The target is a prolyl 4-hydroxylase alpha subunit Fe(2+) 2OG dioxygenase domain-containing protein from Gammaproteobacteria.

Target sequence: MSVVIAGERICVIDDGITDEEHTKILKLLTGSLWRYGWPYPYSPLDRPCWHSFIAGTRRDELEDCELELRARPDWAFLADIWARIKAVHLPSAKLLGVYANGQTSSQDGPIHHDNTVELPGKTVMLFCSEYWATCWGGELVFYDTAKENIMLSVQPKPKRVVVFNGEVPHGARAPAANCNRLRMSIAFKTLIRE

Starting minibinder sequence: MKEKAYKRLEAAKEIIEKVEMDEEDRQALRMMRQHAKEQVEEAIENGELTEEVKNELFSQILRFVKFFALHNGLIVAVVLIYRAIKKV

Predicted complex (target, then binder):
């Protein structure tokens, strides 16, 4: 595990998960867990992508879903990954939700921010495709506050972890048209209590 | 009972219109609120709006809003809507 960028707001960690952890994730993500788009009431306004919700949807509460995640018979090992990252990077965070994203070409994520300074949090992004060529694009791109200039572009290297402040504007670019693989990531969304 | 349900719907409307977000996302939240309003009105018409039914209905709505928000980077909106509804 090596830190590539150690910024106050954005931290990029290569080999942030082990080969064993990556293999377990791939076994699940190559199964039948994917859903495309969103049904009404989110359609037709939804942005089409593949997704799978892992934890944080079983309650109408804004409570920490780490125990829910740990109770998953299939995904429980993600709770150990979360606990390891939390201890170093966001020890006071409440885990609001965990989900996988799958993107093919033309499925850009919008430029957005997850949190504000008033409702602070960090996002943990885990890149978990089996292989990713540099020419396939699909970068996680971070912007200035005005959303006008790229500040950092992060390739979705397998086993890479990115921990970033949720108020930083960002967007996940779609893979290039010549990419024949699914861009797979797992997001951990948080709120840091005052 | 009817008054509390409508106060919750109005509290959600105020947040949806006030918080900074893309117009597409705002319209999605408007549609979710409209659906919730229709369910409240149906329960009222049928004489079925008890405290239990109100709580269950808003619990279902909040789960859908949370689900949408977590996938679309609208954590601020969902937290504010949740808090506003739970106060009422």
């Amino acid at each position: 595990m090596s830190v590539v960028i150690a910024g106050e707001r954005i931290c990029v960690i290569d080999d942030g998960i082990t080969d064993e952890e990556h293999t377990k994730i791939l076994k699940l993500l190559t199964g039948s867990l994917w859903r495309y788009g969103w049904p009404y009431p989110y359609s037709p306004l939804d942005r089409p992508c593949w997704h799978s919700f892992i934890a944080g949807t079983r309650r109408d509460e804004l409570e920490d879903c780490e125990l829910e995640l740990r109770a998953r018979p299939d995904w429980a090992f993600l709770a150990d990954i979360w606990a390891r990252i939390k201890a170093v990077h966001l020890p006071s965070a409440k885990l609001l939700g965990v989900y996988a994203n799958g993107q093919t070409s033309s499925q850009d994520g919008p430029i957005h921010h997850d949190n504000t300074v008033e409702l602070p949090g960090k996002t943990v992004m885990l890149f978990c495709s089996e292989y990713w060529a540099t020419c396939w694009g699909g970068e996680l791109v971070f912007y200035d506050t005005a959303k006008e200039n790229i500040m950092l572009s992060v390739q979705p290297k397998p086993k890479r972890v990115v921990v970033f402040n949720g108020e930083v504007p960002h967007g996940a670019r779609a893979p290039a048209a010549n990419c024949n693989r699914l861009r797979m990531s797992i997001a951990f969304k948080t709120l840091i209590r005052e | 009972m009817k008054e509390k349900a409508y106060k919750r719907l109005e509290a959600a409307k105020e947040i949806i219109e006030k918080v900074e977000m893309d117009e597409e996302d705002r319209q999605a939240l408007r549609m979710m609120r409209q659906h919730a309003k229709e369910q409240v009105e149906e329960a009222i018409e049928n004489g079925e709006l008890t405290e239990e039914v109100k709580n269950e209905l808003f619990s279902q709505i909040l789960r859908f809003v949370k689900f949408f928000a977590l996938h679309n980077g609208l954590i601020v909106a969902v937290v504010l809507i949740y808090r506003a509804i739970k106060k009422v």

Every structure and binding effect described here is a computational prediction, not a measurement.

Problem: In binder helix 2, M31 grazes target S43, and M32 has no lasting target contact. Would M31D+M32W likely compromise the binder's hold?

Solution: Unlikely; the hold probably stays about the same. D31 skims target Y42 and S43, and W32 rests against target Y40, while binder H71 loses contact with target Y99. Gain and loss may cancel. The starting design remains the parent, the best design so far, from which each variant is made.

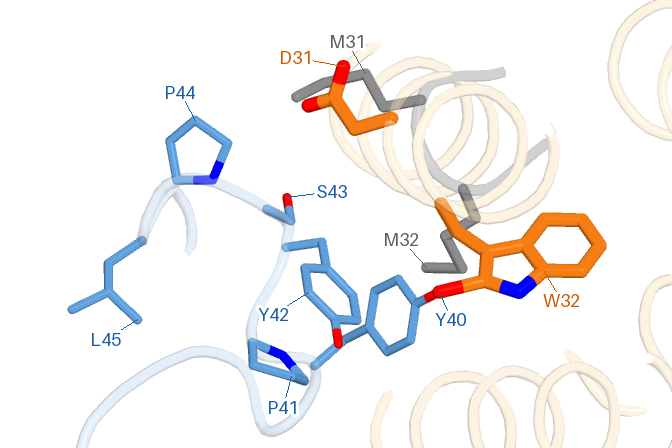
M31D+M32W near target Y40, Y42 and S43, with old side chains gray, new ones orange and target residues blue. These views use one predicted model apiece and draw its polar contacts as dashes; the text follows the consensus of the predictions, so the two can differ.

Problem: Neither F64 in binder helix 3 nor L80 in helix 4 touches the target consistently. What does F64V+L80W do to predicted binding?

Solution: It impairs predicted binding, and the variant has no reliable placement on the target. The contacts do not explain this; shrinking one hydrophobic residue and enlarging another may disturb the binder's own packing. The parent stays.

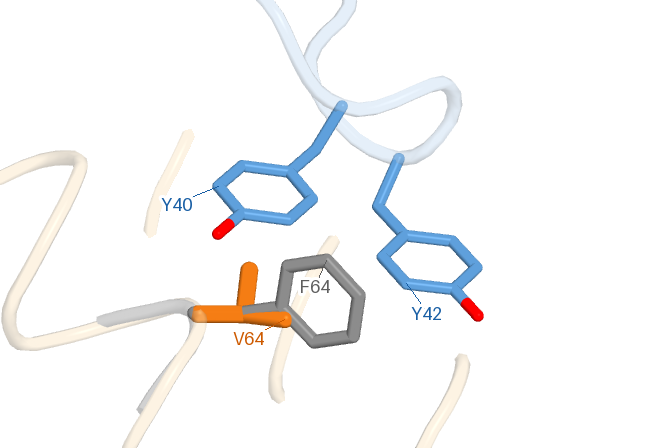
F64V beside target Y40 and Y42.

Problem: L70 in binder helix 3 lies against target F53 and K189, and its backbone hydrogen-bonds to target Y99. Does L70E bring stronger predicted binding than the parent's?

Solution: No, predicted binding weakens, and no clear bound arrangement emerges. Although a lysine is nearby, burying a carboxylate beside an aromatic ring probably costs too much. Leucine is kept.

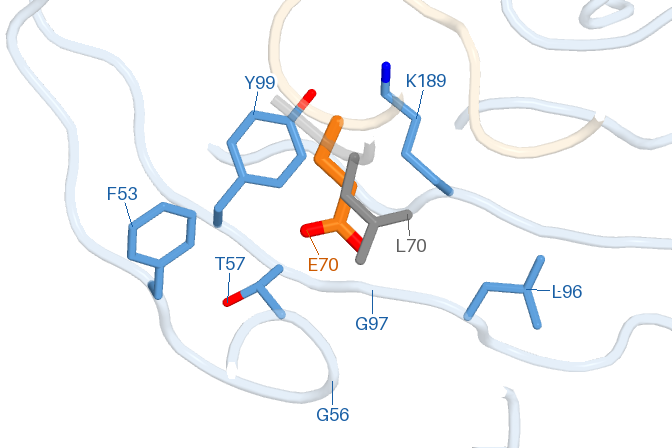
L70E among target F53, Y99 and K189.

Problem: R63 in binder helix 3 leans on target R59 and D60, while G73 in the following loop brushes target H112, H113 and D114. Is any binding benefit expected from R63K+G73N?

Solution: None. The pair is a predicted liability and is dropped, with its contacts uncertain. Lysine preserves the charge, so the loop may be missing glycine's backbone freedom, but either replacement could be responsible.

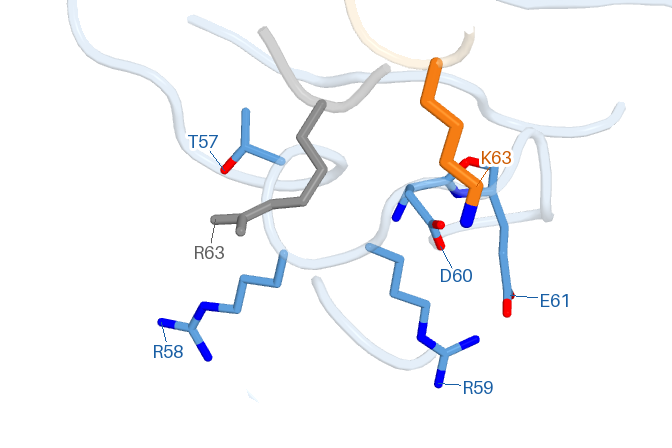
R63K near target R59 and D60, with the variant overlaid on the parent's pose.

Problem: V76 in binder helix 4 sits against target N115, T116 and L119. True or false: with V76P, the binder is predicted to bind less well than the parent?

Solution: False; it is predicted to bind better, and this variant becomes the parent. P76 keeps the same partners. Elsewhere, binder F67 reaches target G56, binder R83 hydrogen-bonds to the backbone of target E194, and binder R63 leaves target D60. Proline often suits the beginning of a helix and may steady this one against the target loop.

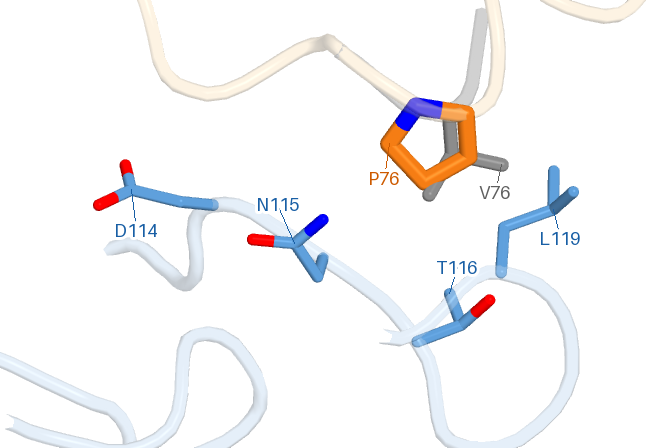
V76P against target N115, T116 and L119.

Problem: R83 in binder helix 4 engages target E194 through packing, a salt bridge and that hydrogen bond. Would R83M likely compromise the hold?

Solution: Yes, likely severely, and the binder's position becomes uncertain. Methionine is long but offers neither a positive charge nor a side-chain hydrogen-bond donor, which plausibly explains the loss. Arginine stays.

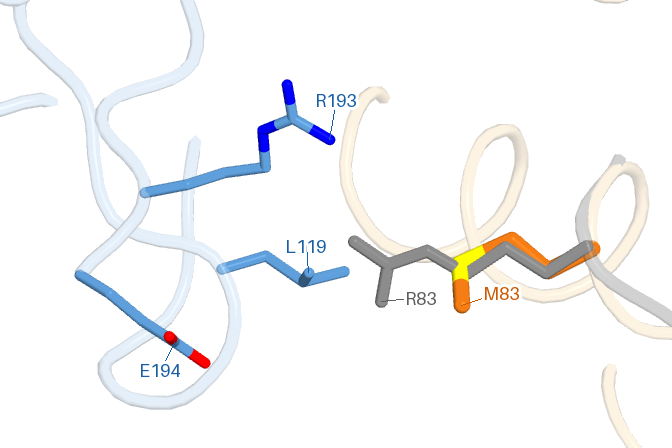
R83M near target L119, R193 and E194.

Problem: Binder R63 now rests on target R59, and binder G73 still skims the target loop from H112 to D114. What does R63W+G73Q do to modelled binding?

Solution: It greatly impairs modelled binding, leaving no trustworthy complex, so the parent stands. A bulky ring may fit poorly against a polar loop, or glutamine may crowd the space beside glycine; the pair cannot separate these explanations.

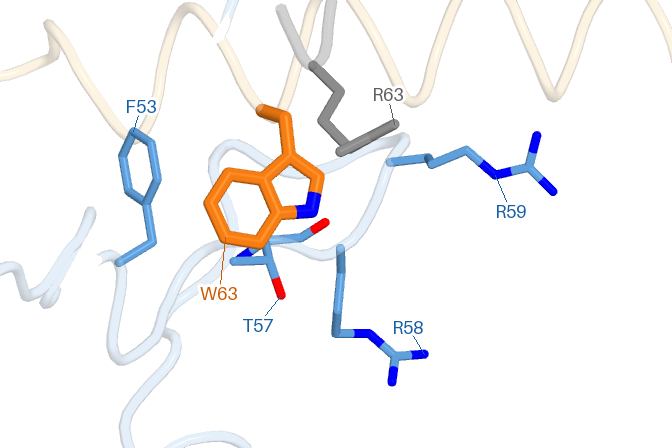
R63W near target T57, R58 and R59, with the variant superimposed on the parent's pose.

Problem: N72, at the end of binder helix 3, hydrogen-bonds to target R47. Does N72M bring stronger predicted binding?

Solution: No; predicted binding roughly matches that of the parent, which is retained. M72 lies along target R47 and binder M31 meets target P44, while binder R83 loses its hydrogen bond to target E194. The new packing may offset the lost polar contacts.

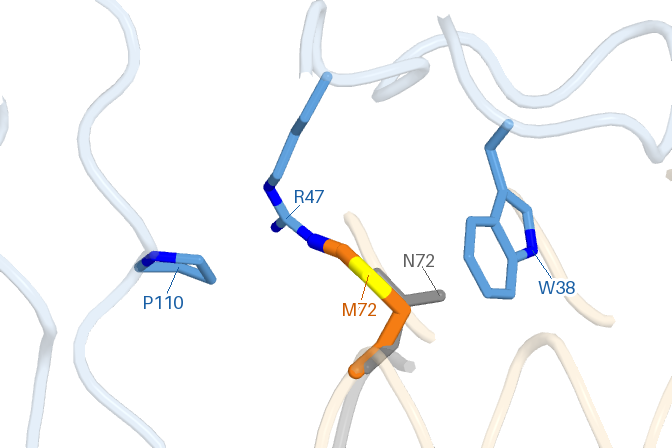
N72M beside target W38, R47 and P110.

Problem: D25 in binder helix 2 grazes target R47. I75 in binder helix 4 nestles against target L96 and D114, sharing a backbone hydrogen bond with the latter. Is any binding benefit expected from D25L+I75M?

Solution: None. This is a large predicted liability, with no dependable docking, and neither replacement is kept. I75 has more contacts to lose, so exchanging its branched shape for a flexible chain is a plausible but unproven cause.

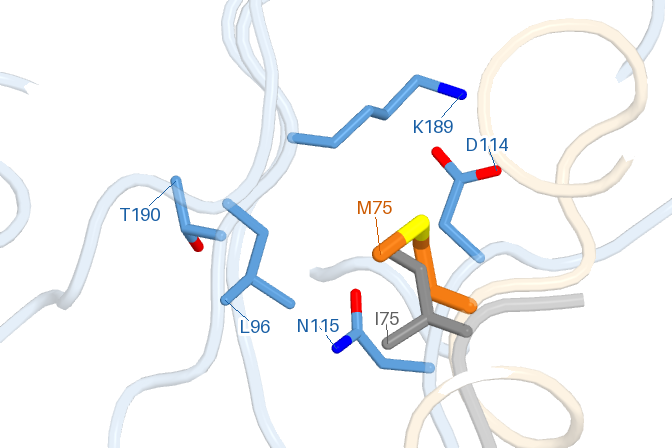
I75M among target L96, D114 and K189.

Problem: In binder helix 3, F68 presses on target W38. Binder L70 touches target L96 and K189, with backbone hydrogen bonds to target Y99 and K189. True or false: with F68E+L70V, predicted binding falls below the parent's?

Solution: True, the variant is predicted to bind less well and is set aside. Its contacts cannot be assigned reliably. Glutamate puts charge where aromatic rings meet, and valine has less reach than leucine and suits helices less; either could matter.

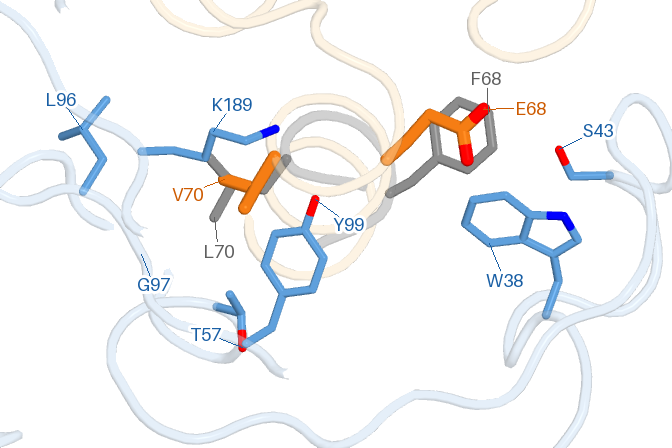
F68E+L70V near target W38, L96, Y99 and K189.

Problem: K66 in binder helix 3 hydrogen-bonds to the target backbone at G56, E61 and L96. Would K66A likely compromise the hold?

Solution: Yes, likely by a wide margin, and the modelled binder finds no settled position. Lysine's ammonium group probably anchors it among backbone carbonyls, which alanine can neither reach nor bond to. Lysine remains.

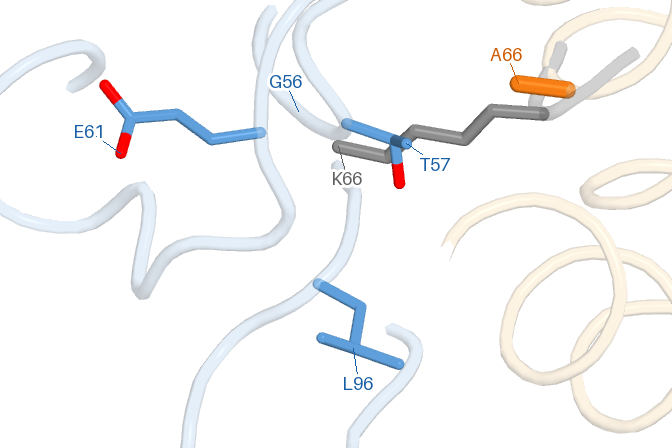
K66A among target G56, E61 and L96.

Problem: Binder D25 makes only glancing contact with target R47, as V78 in binder helix 4 does with target L62. What does D25P+V78Y do to predicted binding?

Solution: It enhances predicted binding, and both replacements enter the parent. P25 has no persistent target contact, whereas Y78 lies against target E61 and L62 and hydrogen-bonds to the E61 backbone. Binder F67 loses touch with target G56. Tyrosine's reach and hydroxyl offer a plausible reason, though this pair alone cannot assign credit.

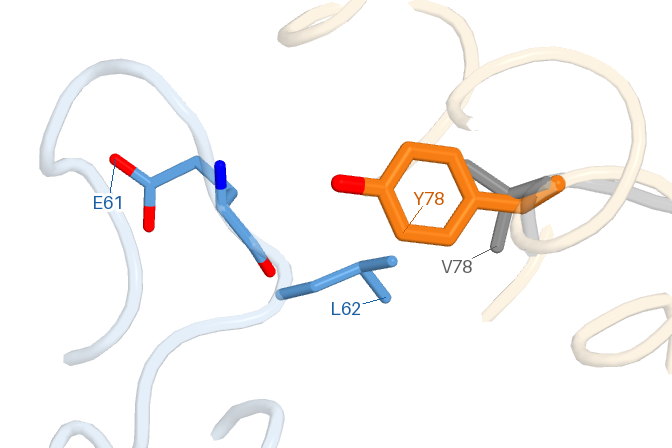
V78Y beside target E61 and L62.

Problem: F67 in binder helix 3 sits on target F53 and T57. Does F67Q bring stronger predicted binding than the parent's?

Solution: Yes, stronger binding is predicted, making this the new parent. Q67 keeps both partners and also reaches target W38. A flexible chain with a polar tip may fit this partly aromatic, partly polar patch better than a rigid ring.

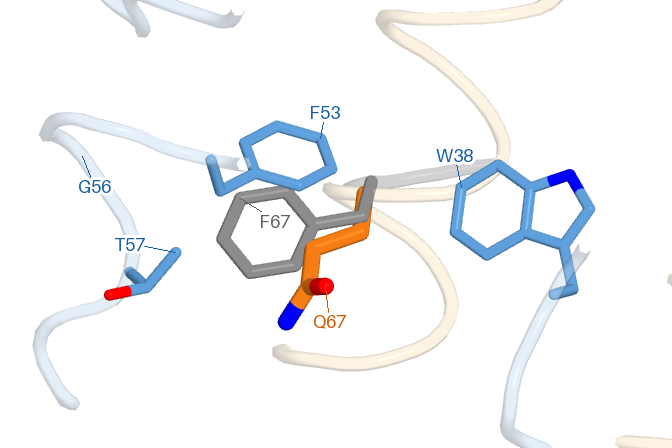
F67Q among target W38, F53 and T57.

Problem: Binder P25 now brushes target L45. Is any binding benefit expected from restoring aspartate with P25D?

Solution: No benefit and no harm are predicted, so proline stays. D25 forms a salt bridge with target R47, binder N72 hydrogen-bonds to that same arginine, and binder M31 meets target S43. The salt bridge may only repay the cost of shedding water. Since this reversal matters little, V78Y probably accounts for the earlier pair's gain.

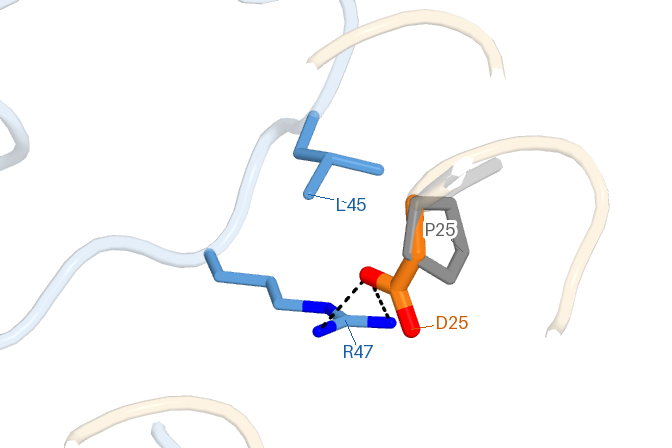
P25D near target L45 and R47.

Problem: Binder Q67 contacts target W38, F53 and T57. A helical turn away, binder H71 sits against target W38, H51, F53 and Y99 and hydrogen-bonds to target N101. True or false: with Q67R+H71M, predicted binding falls below the parent's?

Solution: False; the variant is predicted to bind better and becomes the parent. Both positions keep their packing partners, though the bond to target N101 is gone. Pliable, nonpolar methionine may fill the aromatic pocket better, while arginine, like glutamine, has a flexible stem and a polar end. Their separate contributions are unknown.

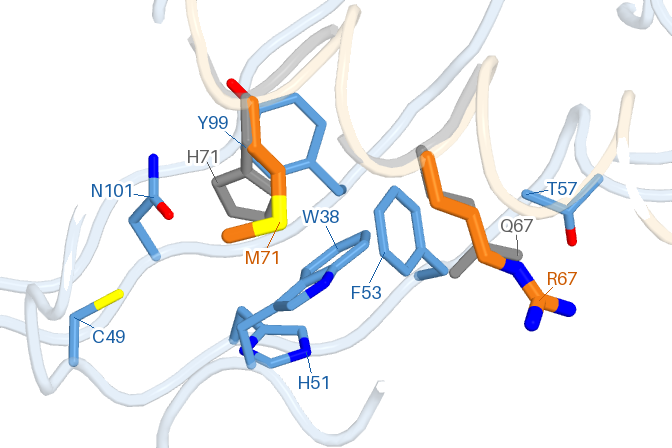
Q67R+H71M among target W38, H51, F53, T57 and Y99.

Problem: Binder M31 now rests on target Y42, and V79 in binder helix 4 on target L62 and L119. Would M31Y+V79F likely compromise the hold?

Solution: Yes, it likely would, so the parent is unchanged. Y31 only skims target Y40 and Y42. F79 keeps its partners and adds target L191, and binder Y78 gains a hydrogen bond to the backbone of target D60. Looser packing at binder position 31 or crowding at 79 may outweigh these additions.

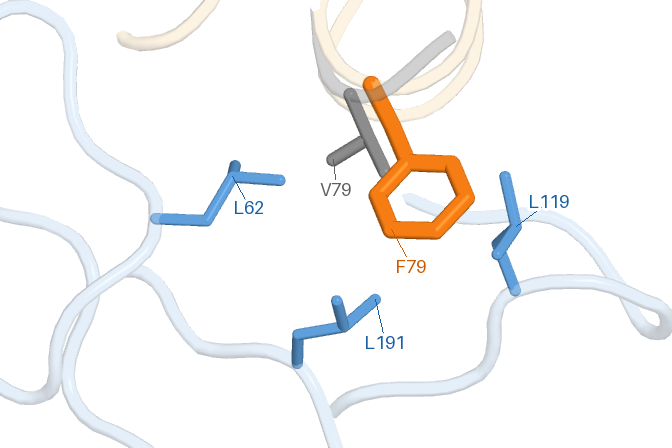
V79F among target L62, L119 and L191.

Problem: Binder I75 is tucked against target L96, D114 and K189. What does I75T do to computed binding?

Solution: It impairs computed binding, and isoleucine is retained. T75 only grazes target L96 and D114 and loses K189. Threonine is also branched, but it is smaller and polar, suggesting that this site needs hydrophobic bulk.

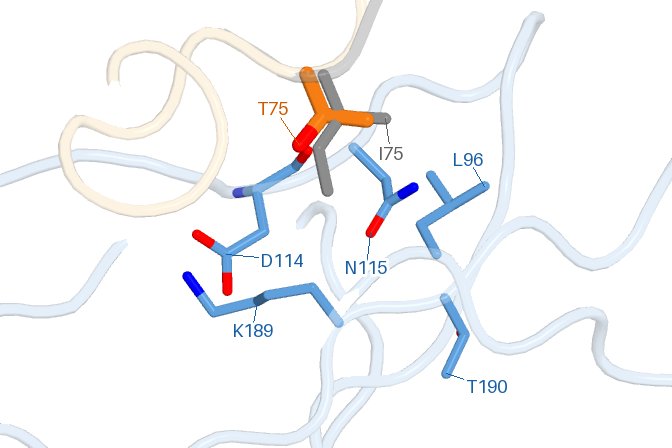
I75T beside target L96, D114 and K189.

Problem: Binder R63 now lies against target E61. Does R63Q bring stronger predicted binding?

Solution: No; predicted binding about matches the parent's, and arginine stays. Q63 shifts to target R58 and R59, while binder E24 gains a salt bridge with target R47. Positive charge seems dispensable at binder position 63. That raises suspicion of the G73 replacements in the earlier pairs, though neither is tested alone.

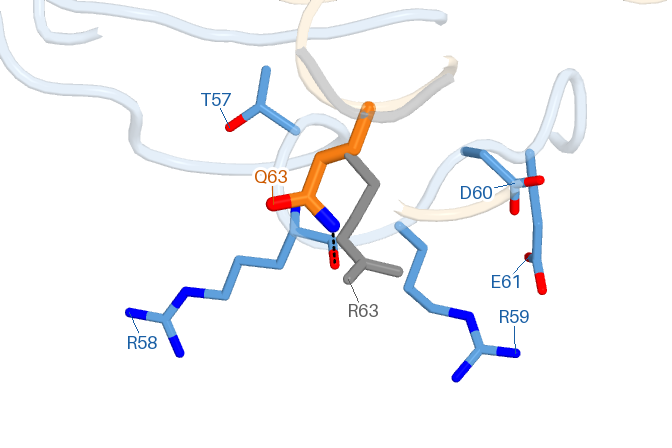
R63Q near target R58, R59 and E61.

The best design overall carries D25P+F67R+H71M+V76P+V78Y relative to the start. It is predicted to bind far better, and its interface is modelled with confidence.

Final sequence: MKEKAYKRLEAAKEIIEKVEMDEEPRQALRMMRQHAKEQVEEAIENGELTEEVKNELFSQILRFVKRFALMNGLIPAYVLIYRAIKKV

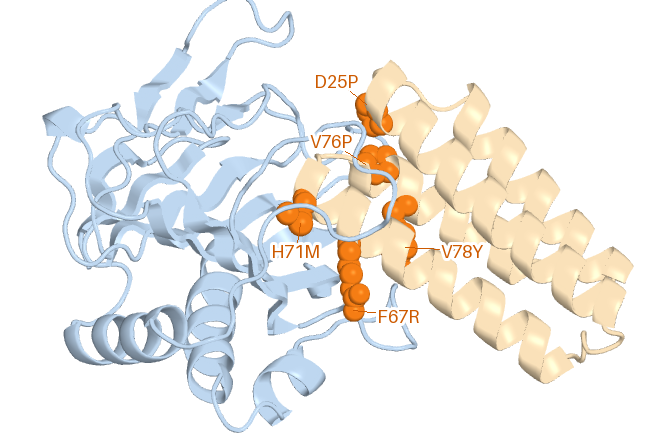
The whole final complex, with the target pale blue, the binder pale orange and side chains that differ from the start as orange spheres.

What does this target want from a binder? The predictions favor an interface carried mainly by helices 3 and 4. In helix 3, they favor lysine at 66 to bond with the target backbone and leucine at 70 against target K189. At the aromatic patch around target W38 and F53, they favor a flexible, polar-tipped residue at binder position 67, best of all arginine combined with methionine at 71. In helix 4, they favor hydrophobic isoleucine at 75, proline at 76 and, by inference, tyrosine at 78 reaching the backbone of target E61. Binder R83 also seems worth keeping, although it is not among the final design's contacts.

The predictions disfavor shortening binder K66 to alanine, an acid at 70, a small polar residue at 75 and methionine at 83. Replacements of binder F64, F68, G73, V79 and L80 warrant caution, though the evidence comes only from pairs. Binder positions 25, 63 and 72 tolerate some change, and added salt bridges to target R47 bring no evident predicted gain.